# Mutating an antibody Fv against the pyocin activator PrtN

The target is the *Pseudomonas* pyocin activator protein PrtN: MKTAFILMAQYDGLAVIPLGRVCADYFPHLSPTKMKIKIACGEIRLPLIAMERSQKSSRGVHVADLAEYIDARRAEAQKGM

The starting Fv, with heavy (HC) and light (LC) chains each numbered sequentially: VH: QVQLVQSGGGLVKPGGSLRLSCAASGFTISGYFMSWIRQAPGKGLEWVSDIDSPGGYKEYADFVKGRLTISRDNVKNSMYLHMNSLRVEDTAVYYCARDDSSYEVWGQGTLVTVSA VL: EIVMTQSPGTLSLSPGETATLSCRASQMVDEYDLAWYQQRRGQAPRLLIYGASRRATDTPDRFRGSGSGTDFILTISRLEPEDFAVYYCQYESDSSLTFGQGTKLEIK

Computed backbone of the complex, before any changes:
């Protein structure tokens, strides 16, 4: 089963997930603020989306990009087997 | 077990310097932001500084600007607070903390007393 | 700069009662950056609640966080003797962290 389908089921078909929710669900050691810093410096390869310019402090993650990130982390873990 | 063990506090005169140390055991700090929080006697908590996992991004509260420097040594699994030009109002217990989405792991605290 | 204001400053209750602690932000804040800490006398603070409503590891379920926007609440049901401590809310912004001034929960 594709990771993106699992995520769409988890998020009730939401295509862009608020960053705070992504952190709470998948990056429990990072606040949204620290997540933005790690993404900006290249430590986490996960595109951030601003849906509206008036939402300066609000960012989201496209479900396809989150799925790709999860799949890449799974592949990395499997190399150590 | 996961813990942070602090050292390096003490009594200094105004204008003096100290280096506080925070050593981690049970986990490696290399994946985490680390922070310093202080508490003056009988007062509330005040954030002092944080540092990202490689050490290139550092932030400081306005009241310590230019006087305190945060650093980390991921090989030694330790974080430091270099304190210079200390003032009486810097007297506090200084805590280090692992800086997850919130502060999940705290050190035991180190007392710094600045007195003539 | 965002200021976190806690109320009341001191709350006097008996074991078995329910405590309601308030934390108000000076402007709208992202609840995912909002946390609550307990500090017992002579100890380091301990994380209770993160993301406004999520219990940290080992936080008893009688501790419940709620709220959004500017108003956040920590509710402690069925108070036990060890719950009489100081409680701090904390908010993280892009460039700094701010604690509320604390609410002391003391035995009546």
């Amino acid at each position: 089963m594709k990771t993106a389908f699992i995520l769409m089921a988890q998020y009730d078909g939401l295509a862009v997930i608020p960053l705070g929710r992504v952190c709470a669900d998948y990056f429990p050691h990072l606040s949204p603020t620290k997540m933005k810093i790690k993404i900006a410096c290249g430590e986490i390869r996960l595109p951030l989306i601003a849906m509206e310019r008036s939402q300066k402090s609000s960012r989201g993650v496209h479900v396809a990009d989150l799925a790709e990130y999860i799949d890449a982390r799974r592949a990395e873990a499997q190399k150590g087997m | 077990q996961v813990q942070l063990v602090q050292s390096g506090g003490g009594l200094v005169k105004p204008g003096g310097s100290l280096r506080l140390s925070c050593a981690a055991s049970g986990f490696t700090i290399s994946g985490y932001f680390m922070s310093w929080i202080r508490q003056a006697p009988g007062k509330g908590l005040e954030w002092v500084s944080d540092i990202d996992s490689p050490g290139g991004y550092k932030e400081y509260a306005d009241f310590v600007k230019g006087r305190l420097t945060i650093s980390r040594d991921n090989v030694k699994n330790s974080m430091y607070l270099h304190m210079n030009s200390l003032r009486v109002e810097d007297t506090a217990v200084y805590y280090c903390a692992r800086d997850d989405s919130s502060y999940e792991v705290w050190g035991q605290g180190t007392l710094v007393t600045v007195s003539a | 700069e965002i200021v976190m204001t806690q109320s009341p400053g001191t709350l006097s209750l008996s074991p078995g009662e329910t405590a309601t602690l308030s934390c108000r932000a000076s402007q709208m804040v992202d609840e995912y950056d909002l946390a609550w800490y307990q500090q017992r006398r002579g100890q380091a603070p301990r994380l209770l609640i993160y993301g406004a409503s999520r219990r940290a590891t080992d936080t008893p379920d009688r501790f419940r966080g709620s709220g959004s926007g500017t108003d956040f609440i920590l509710t402690i049901s069925r108070l036990e003797p060890e719950d009489f401590a100081v409680y701090y809310c904390q908010y993280e912004s892009d460039s700094s962290l701010t604690f509320g001034q604390g609410t002391k929960l003391e035995i009546k």

All structures and binding effects here are computed rather than measured, and may be mistaken.

## CDR-H1, CDR-H3 and the light-chain loops

The first mutant combines HC Phe33Trp in CDR-H1 with LC Glu92Asp/Asp94Glu in CDR-L3. The starting design, our running best for now, has no reliable placement on PrtN, so its contacts are unknown. Carrying these mutations, the binder is predicted to bind worse. It also docks uncertainly, leaving no contacts to explain why.

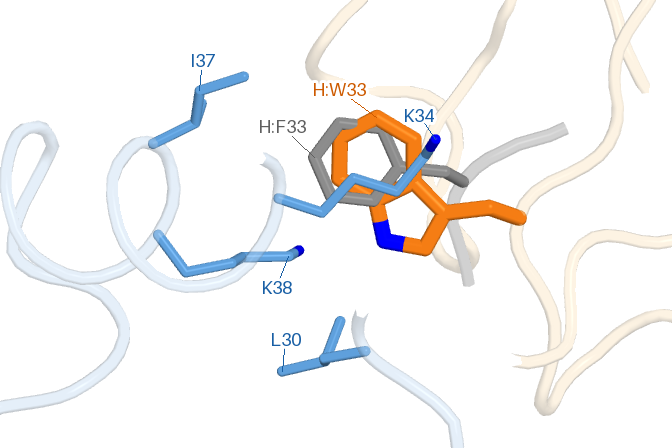
HC Phe33Trp with target Leu30, Lys34, Ile37 and Lys38; close-ups show old side chains gray, new ones orange and target residues blue. Only one of the repeated predictions is pictured each time, with dashes for its possible hydrogen bonds; some don't hold up in repeat predictions, and the text doesn't count them.

HC Phe33Ser/Asp100Arg with LC Asp30Leu removes a ring, reverses a charge in CDR-H3 and makes CDR-L1 more hydrophobic. This variant's predicted grip is looser than before, and its placement remains unclear.

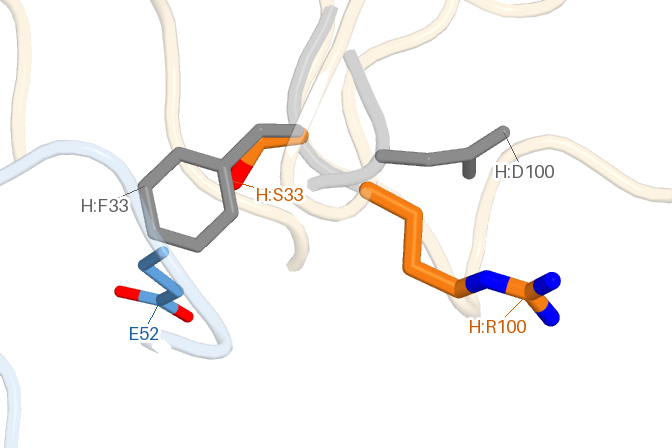
HC Phe33Ser/Asp100Arg with target Glu52, the old binder overlaid on the new pose.

HC Tyr32Ser/Asp99Asn removes a ring from CDR-H1 and a charge from CDR-H3. Relative to the running best, the modelled interaction is neither stronger nor weaker. No dependable pose emerges, and the pair is not kept.

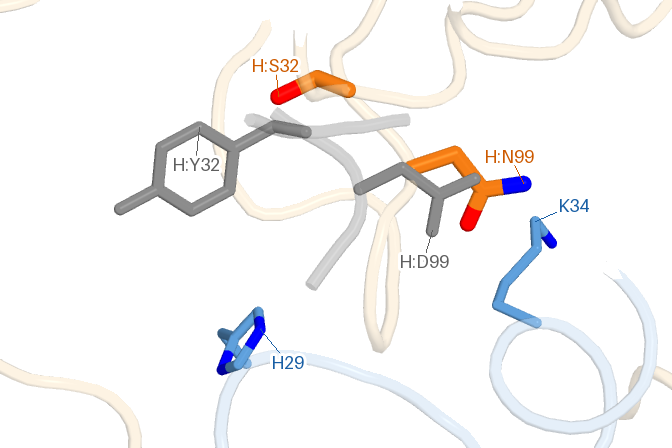
HC Tyr32Ser/Asp99Asn with target His29 and Lys34.

LC Glu92Asn shortens and neutralizes a CDR-L3 acid. It leaves the computed hold looser. The length or charge of glutamate may matter here, but its partners cannot yet be assigned.

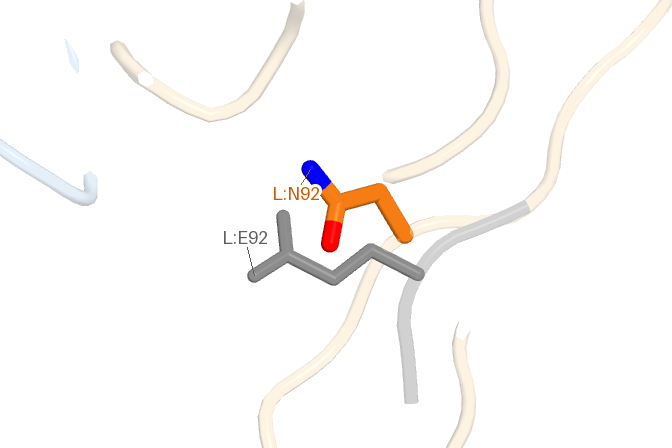
LC Glu92Asn, the old binder overlaid on the new pose, with no target residue near enough to draw.

## CDR-H2 and the other loops

HC Ser53Arg puts a long cation in CDR-H2, while LC Tyr32His shrinks a CDR-L1 ring. The predicted effect on binding is a reduction, with no trustworthy pose to account for it.

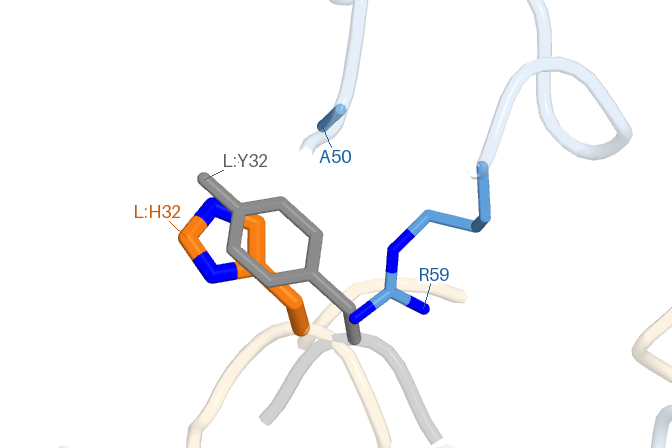
LC Tyr32His with target Ala50 and Arg59, the old binder overlaid on the new pose.

At the same positions, HC Ser53Tyr with LC Tyr32Glu introduces a ring and an acid. Expected binding is worse than that of the running best. The docking stays ambiguous, so either mutation could be responsible.

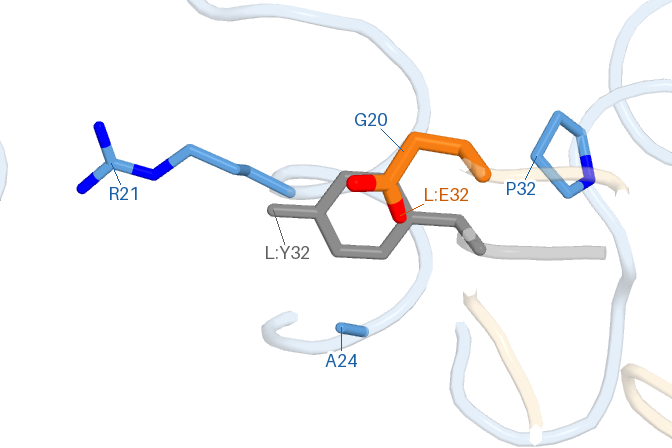
LC Tyr32Glu with target Gly20, Arg21, Ala24 and Pro32.

HC Phe33Leu/Ser53Phe with LC Arg54Gln takes a ring from CDR-H1, adds one to CDR-H2 and neutralizes a CDR-L2 charge. Carrying these, the binder is predicted to bind worse and still finds no definite site.

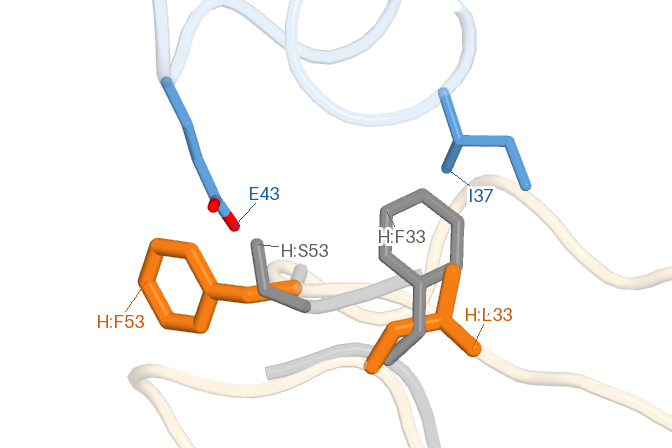
HC Phe33Leu/Ser53Phe with target Ile37 and Glu43, the old binder overlaid on the new pose.

HC Phe33Leu/Pro54Val with LC Glu92Asp pairs two earlier mutations with the removal of a backbone-restraining CDR-H2 proline. The modelled grip is looser than before, and the uncertain pose offers no reason.

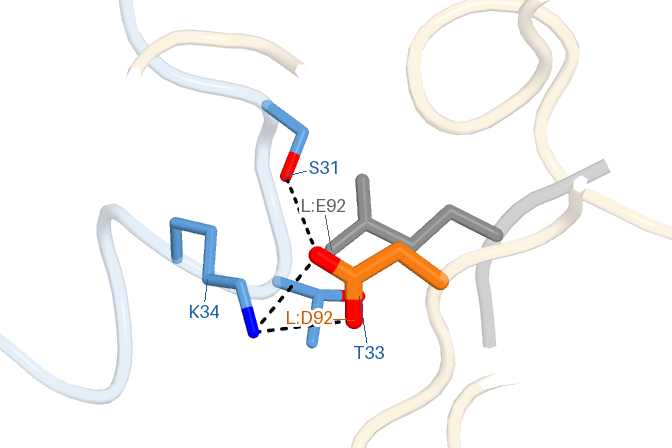
LC Glu92Asp with target Ser31, Thr33 and Lys34.

HC Pro54Ala/Asp100Glu with LC Tyr32His replaces that proline, lengthens a CDR-H3 acid and retries the histidine. Relative to the running best, the predicted interaction is weaker, again without interpretable contacts.

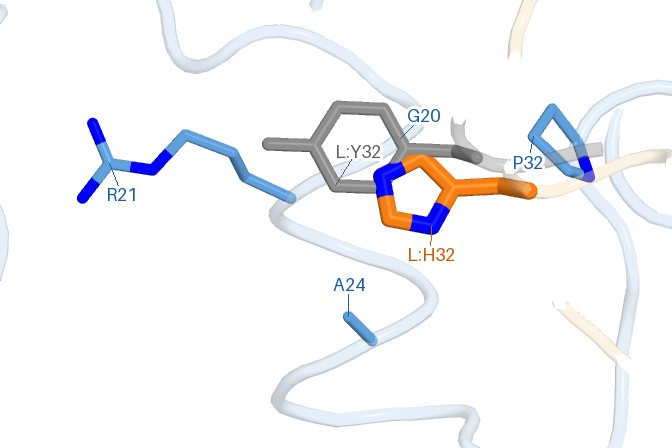
LC Tyr32His with target Gly20, Arg21, Ala24 and Pro32.

HC Asp52Tyr/Ser53Glu replaces a CDR-H2 acid with a ring and puts an acid next door. It leaves the computed hold tighter and becomes the running best, now with a well-defined pose. HC Tyr52 lies against target Lys38 and hydrogen-bonds to target Glu43, whereas HC Glu53 has no lasting contact. Tyrosine plausibly suits this spot because its ring can cover the lysine's hydrocarbon stem while its hydroxyl meets an acid that aspartate would repel. Neither mutation is tested alone, however.

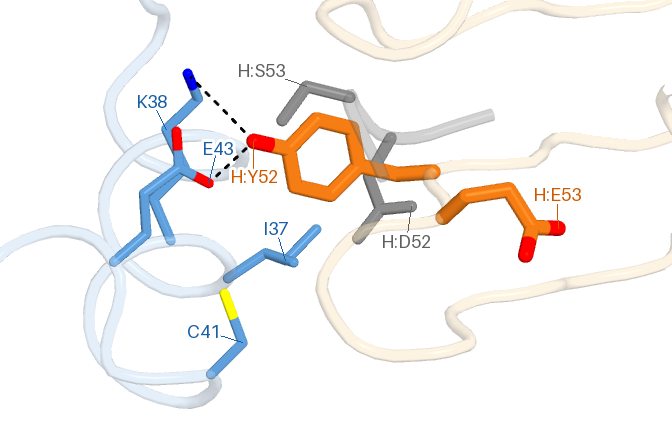
HC Asp52Tyr/Ser53Glu with target Ile37, Lys38, Cys41 and Glu43.

## The target segment from Pro28 to Lys34

HC Ser101Val alters a CDR-H3 serine that hydrogen-bonds to the backbone of target Pro28 and Leu30, rests on target His29 and pairs with it backbone to backbone. The predicted effect is neutral, so serine stays. Valine keeps the His29 contacts and trades the other hydrogen bonds for packing against Leu30, which may roughly compensate.

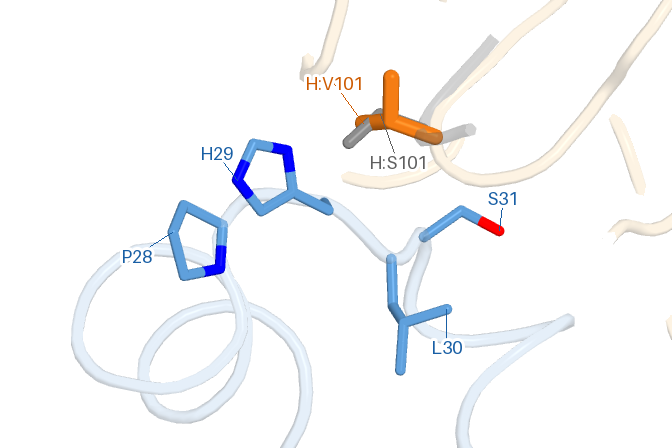
HC Ser101Val with target Pro28, His29, Leu30 and Ser31.

LC Asp33Glu lengthens a CDR-L1 acid that touches target Pro32 and hydrogen-bonds to the side chain and backbone of target Thr33. Expected binding is better than that of the running best, and the mutation is kept. Glutamate preserves those contacts and adds a hydrogen bond to target Ser31; elsewhere, HC Tyr52 now also leans on target Glu43. The extra methylene probably helps the carboxylate reach the start of this target helix, where hydroxyls and exposed backbone amides welcome an acceptor.

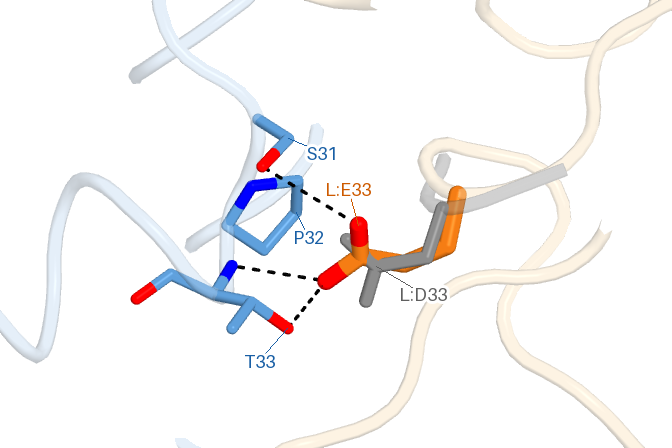
LC Asp33Glu with target Ser31, Pro32 and Thr33.

HC Asp99Glu/Ser102Thr enlarges two CDR-H3 residues. The aspartate lies against target Lys34 in a salt bridge, while the serine has no persistent partner. Carrying both mutations, the binder is predicted to bind better, and they go forward. HC Glu99 keeps the Lys34 contacts and HC Thr102 reaches target Pro28. HC Asp50 also gains a salt bridge to Lys34, although LC Glu33 loses its bond to target Ser31. The gain could come from added packing, fuller pairing of the lysine's charge, or both.

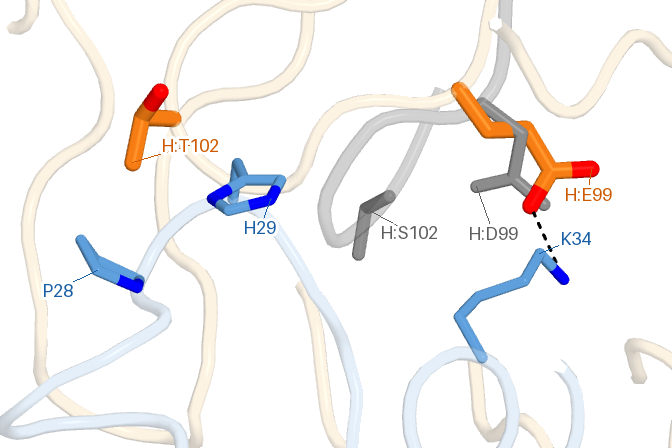
HC Asp99Glu/Ser102Thr with target Pro28, His29 and Lys34.

Next is HC Glu53Ser/Ser101Arg/Tyr103Glu. Of the old residues, only Ser101 steadily engages PrtN, at this point through packing and a backbone bond with target His29. The modelled grip is tighter than before, and all three mutations are retained. HC Arg101 keeps those contacts, spreads across target Pro28, Leu30 and Ser31, and hydrogen-bonds to the backbone of Pro28 and Leu30. HC Ser53 and Glu103 make no steady contact, and HC Asp100 slips off His29. Arginine's long stem and donor-rich tip seem well suited to this loop, though the other mutations may contribute.

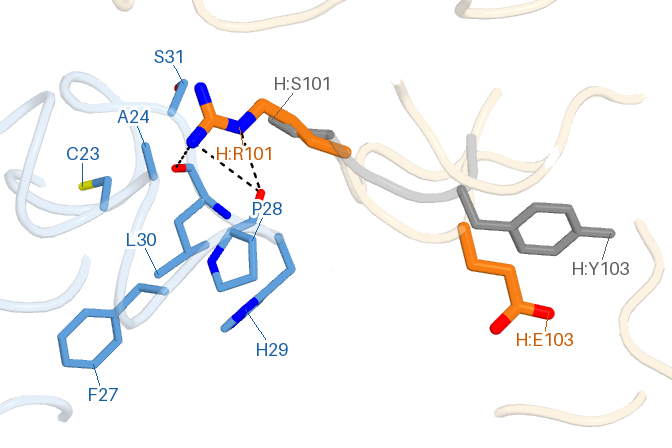
HC Glu53Ser/Ser101Arg/Tyr103Glu with the target loop from Phe27 to Ser31.

## CDR-L3, CDR-L2 and the heavy-chain loops

LC Ser95Thr/Ser96Thr adds methyl groups to CDR-L3 serines that have no stable contact with PrtN. Relative to the running best, the predicted interaction is neither stronger nor weaker, and the serines stay. The threonines do not engage the target either, which likely explains the indifference.

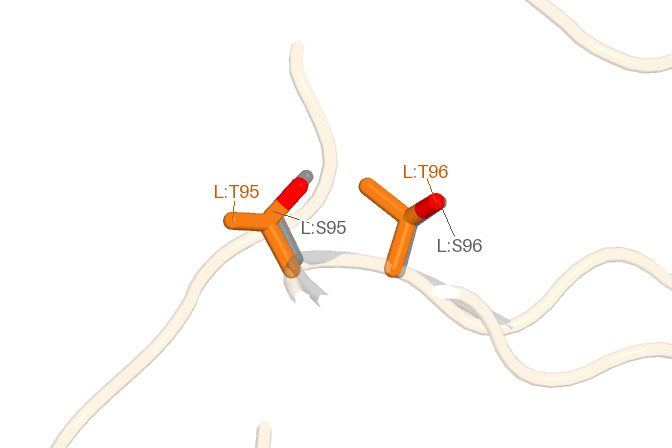
LC Ser95Thr/Ser96Thr, with no target residue near enough to draw.

HC Gly31Asn/Gly55Asn replaces a CDR-H1 glycine that grazes target Lys38 and a CDR-H2 glycine with no regular partner. It leaves the computed hold as it was and is not adopted. HC Asn31 makes no lasting contact, HC Asn55 touches target Cys41, and HC Asp100 returns to target His29. These shifts apparently add up to little.

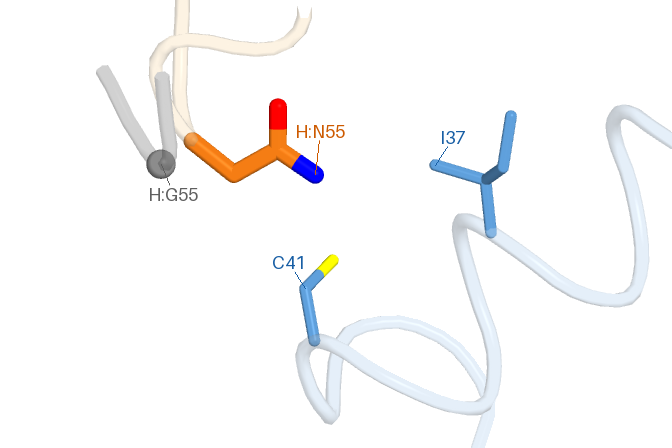
HC Gly55Asn with target Ile37 and Cys41.

LC Arg54Leu replaces a CDR-L2 arginine that rests on target Ala24, hydrogen-bonds to its backbone and forms a salt bridge with target Asp25. The predicted effect is neutral, and arginine remains. Leucine keeps only the packing on Ala24. The polar bonds may be worth little overall, since charged groups must shed water to form them.

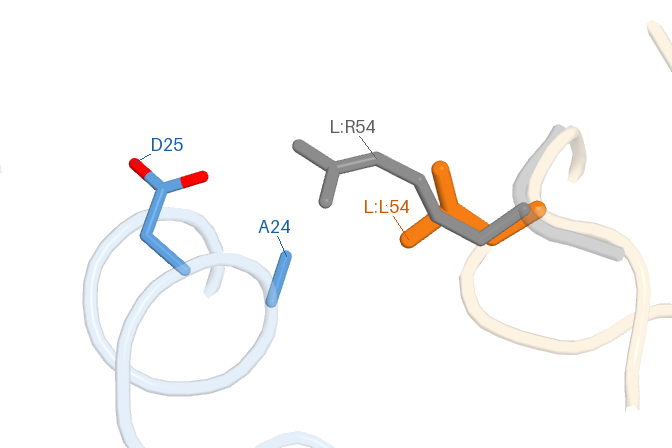
LC Arg54Leu with target Ala24 and Asp25.

HC Phe33Trp/Tyr57Leu/Arg101Thr changes all three heavy-chain loops. Phe33 sits against target Lys34, Ile37 and Lys38, Tyr57 touches target Ile37, and Arg101 covers target Pro28 to Ser31. Expected binding is far worse than that of the running best. HC Trp33 and Leu57 keep their predecessors' partners, but HC Thr101 no longer packs against Pro28 or Leu30 and loses the hydrogen bond to Leu30. HC Asp50 loses its salt bridge to target Lys34, while HC Glu99 gains packing there. Thinner loop coverage and crowding by tryptophan are both plausible causes, and this mutant cannot separate them.

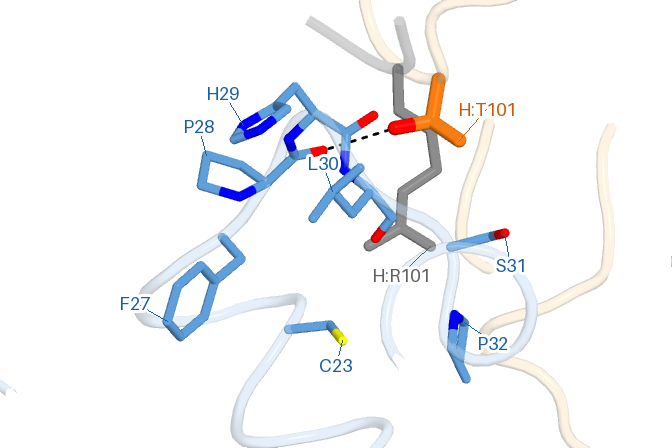
HC Arg101Thr with target Cys23 and Phe27 to Pro32.

## The assembled interface

The best design carries HC Asp52Tyr/Asp99Glu/Ser101Arg/Ser102Thr/Tyr103Glu and LC Asp33Glu. It has a confidently modelled interface and is predicted to bind far better than the start.

Its sequence is: VH: QVQLVQSGGGLVKPGGSLRLSCAASGFTISGYFMSWIRQAPGKGLEWVSDIYSPGGYKEYADFVKGRLTISRDNVKNSMYLHMNSLRVEDTAVYYCAREDRTEEVWGQGTLVTVSA VL: EIVMTQSPGTLSLSPGETATLSCRASQMVDEYELAWYQQRRGQAPRLLIYGASRRATDTPDRFRGSGSGTDFILTISRLEPEDFAVYYCQYESDSSLTFGQGTKLEIK

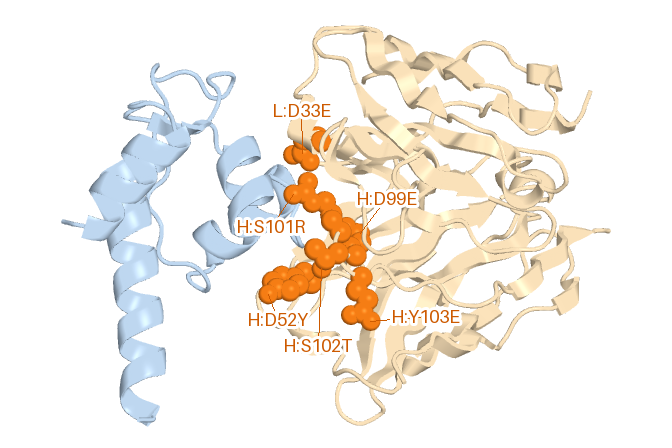
The final complex, with the target pale blue, the binder pale orange and side chains that differ from the start as orange spheres.

The predictions favor acids along the target's lysine-rich helix. HC Asp50, HC Glu99 and LC Glu92 surround target Lys34, and LC Asp94 pairs with target Lys36. At LC position 33, glutamate is preferred to aspartate for meeting target Pro32 and Thr33.

They also favor designs with aromatic rings beside these charges: HC Phe33 on target Lys34, Ile37 and Lys38, HC Tyr57 on Ile37, HC Tyr52 on Lys38 and Glu43, and LC Tyr32 on target Gly20, Arg21 and Pro32. The target loop from Pro28 to Ser31 appears best served by a long hydrogen-bond donor such as HC Arg101, with HC Thr102 packing alongside.

The models argue against swapping LC Glu92 for asparagine. Every mutant replacing HC Phe33 or LC Tyr32 also fares worse, though always alongside other mutations. Little is expected from adding methyls at LC positions 95 and 96, or from the salt bridge to target Asp25, where leucine at LC position 54 serves about as well as arginine.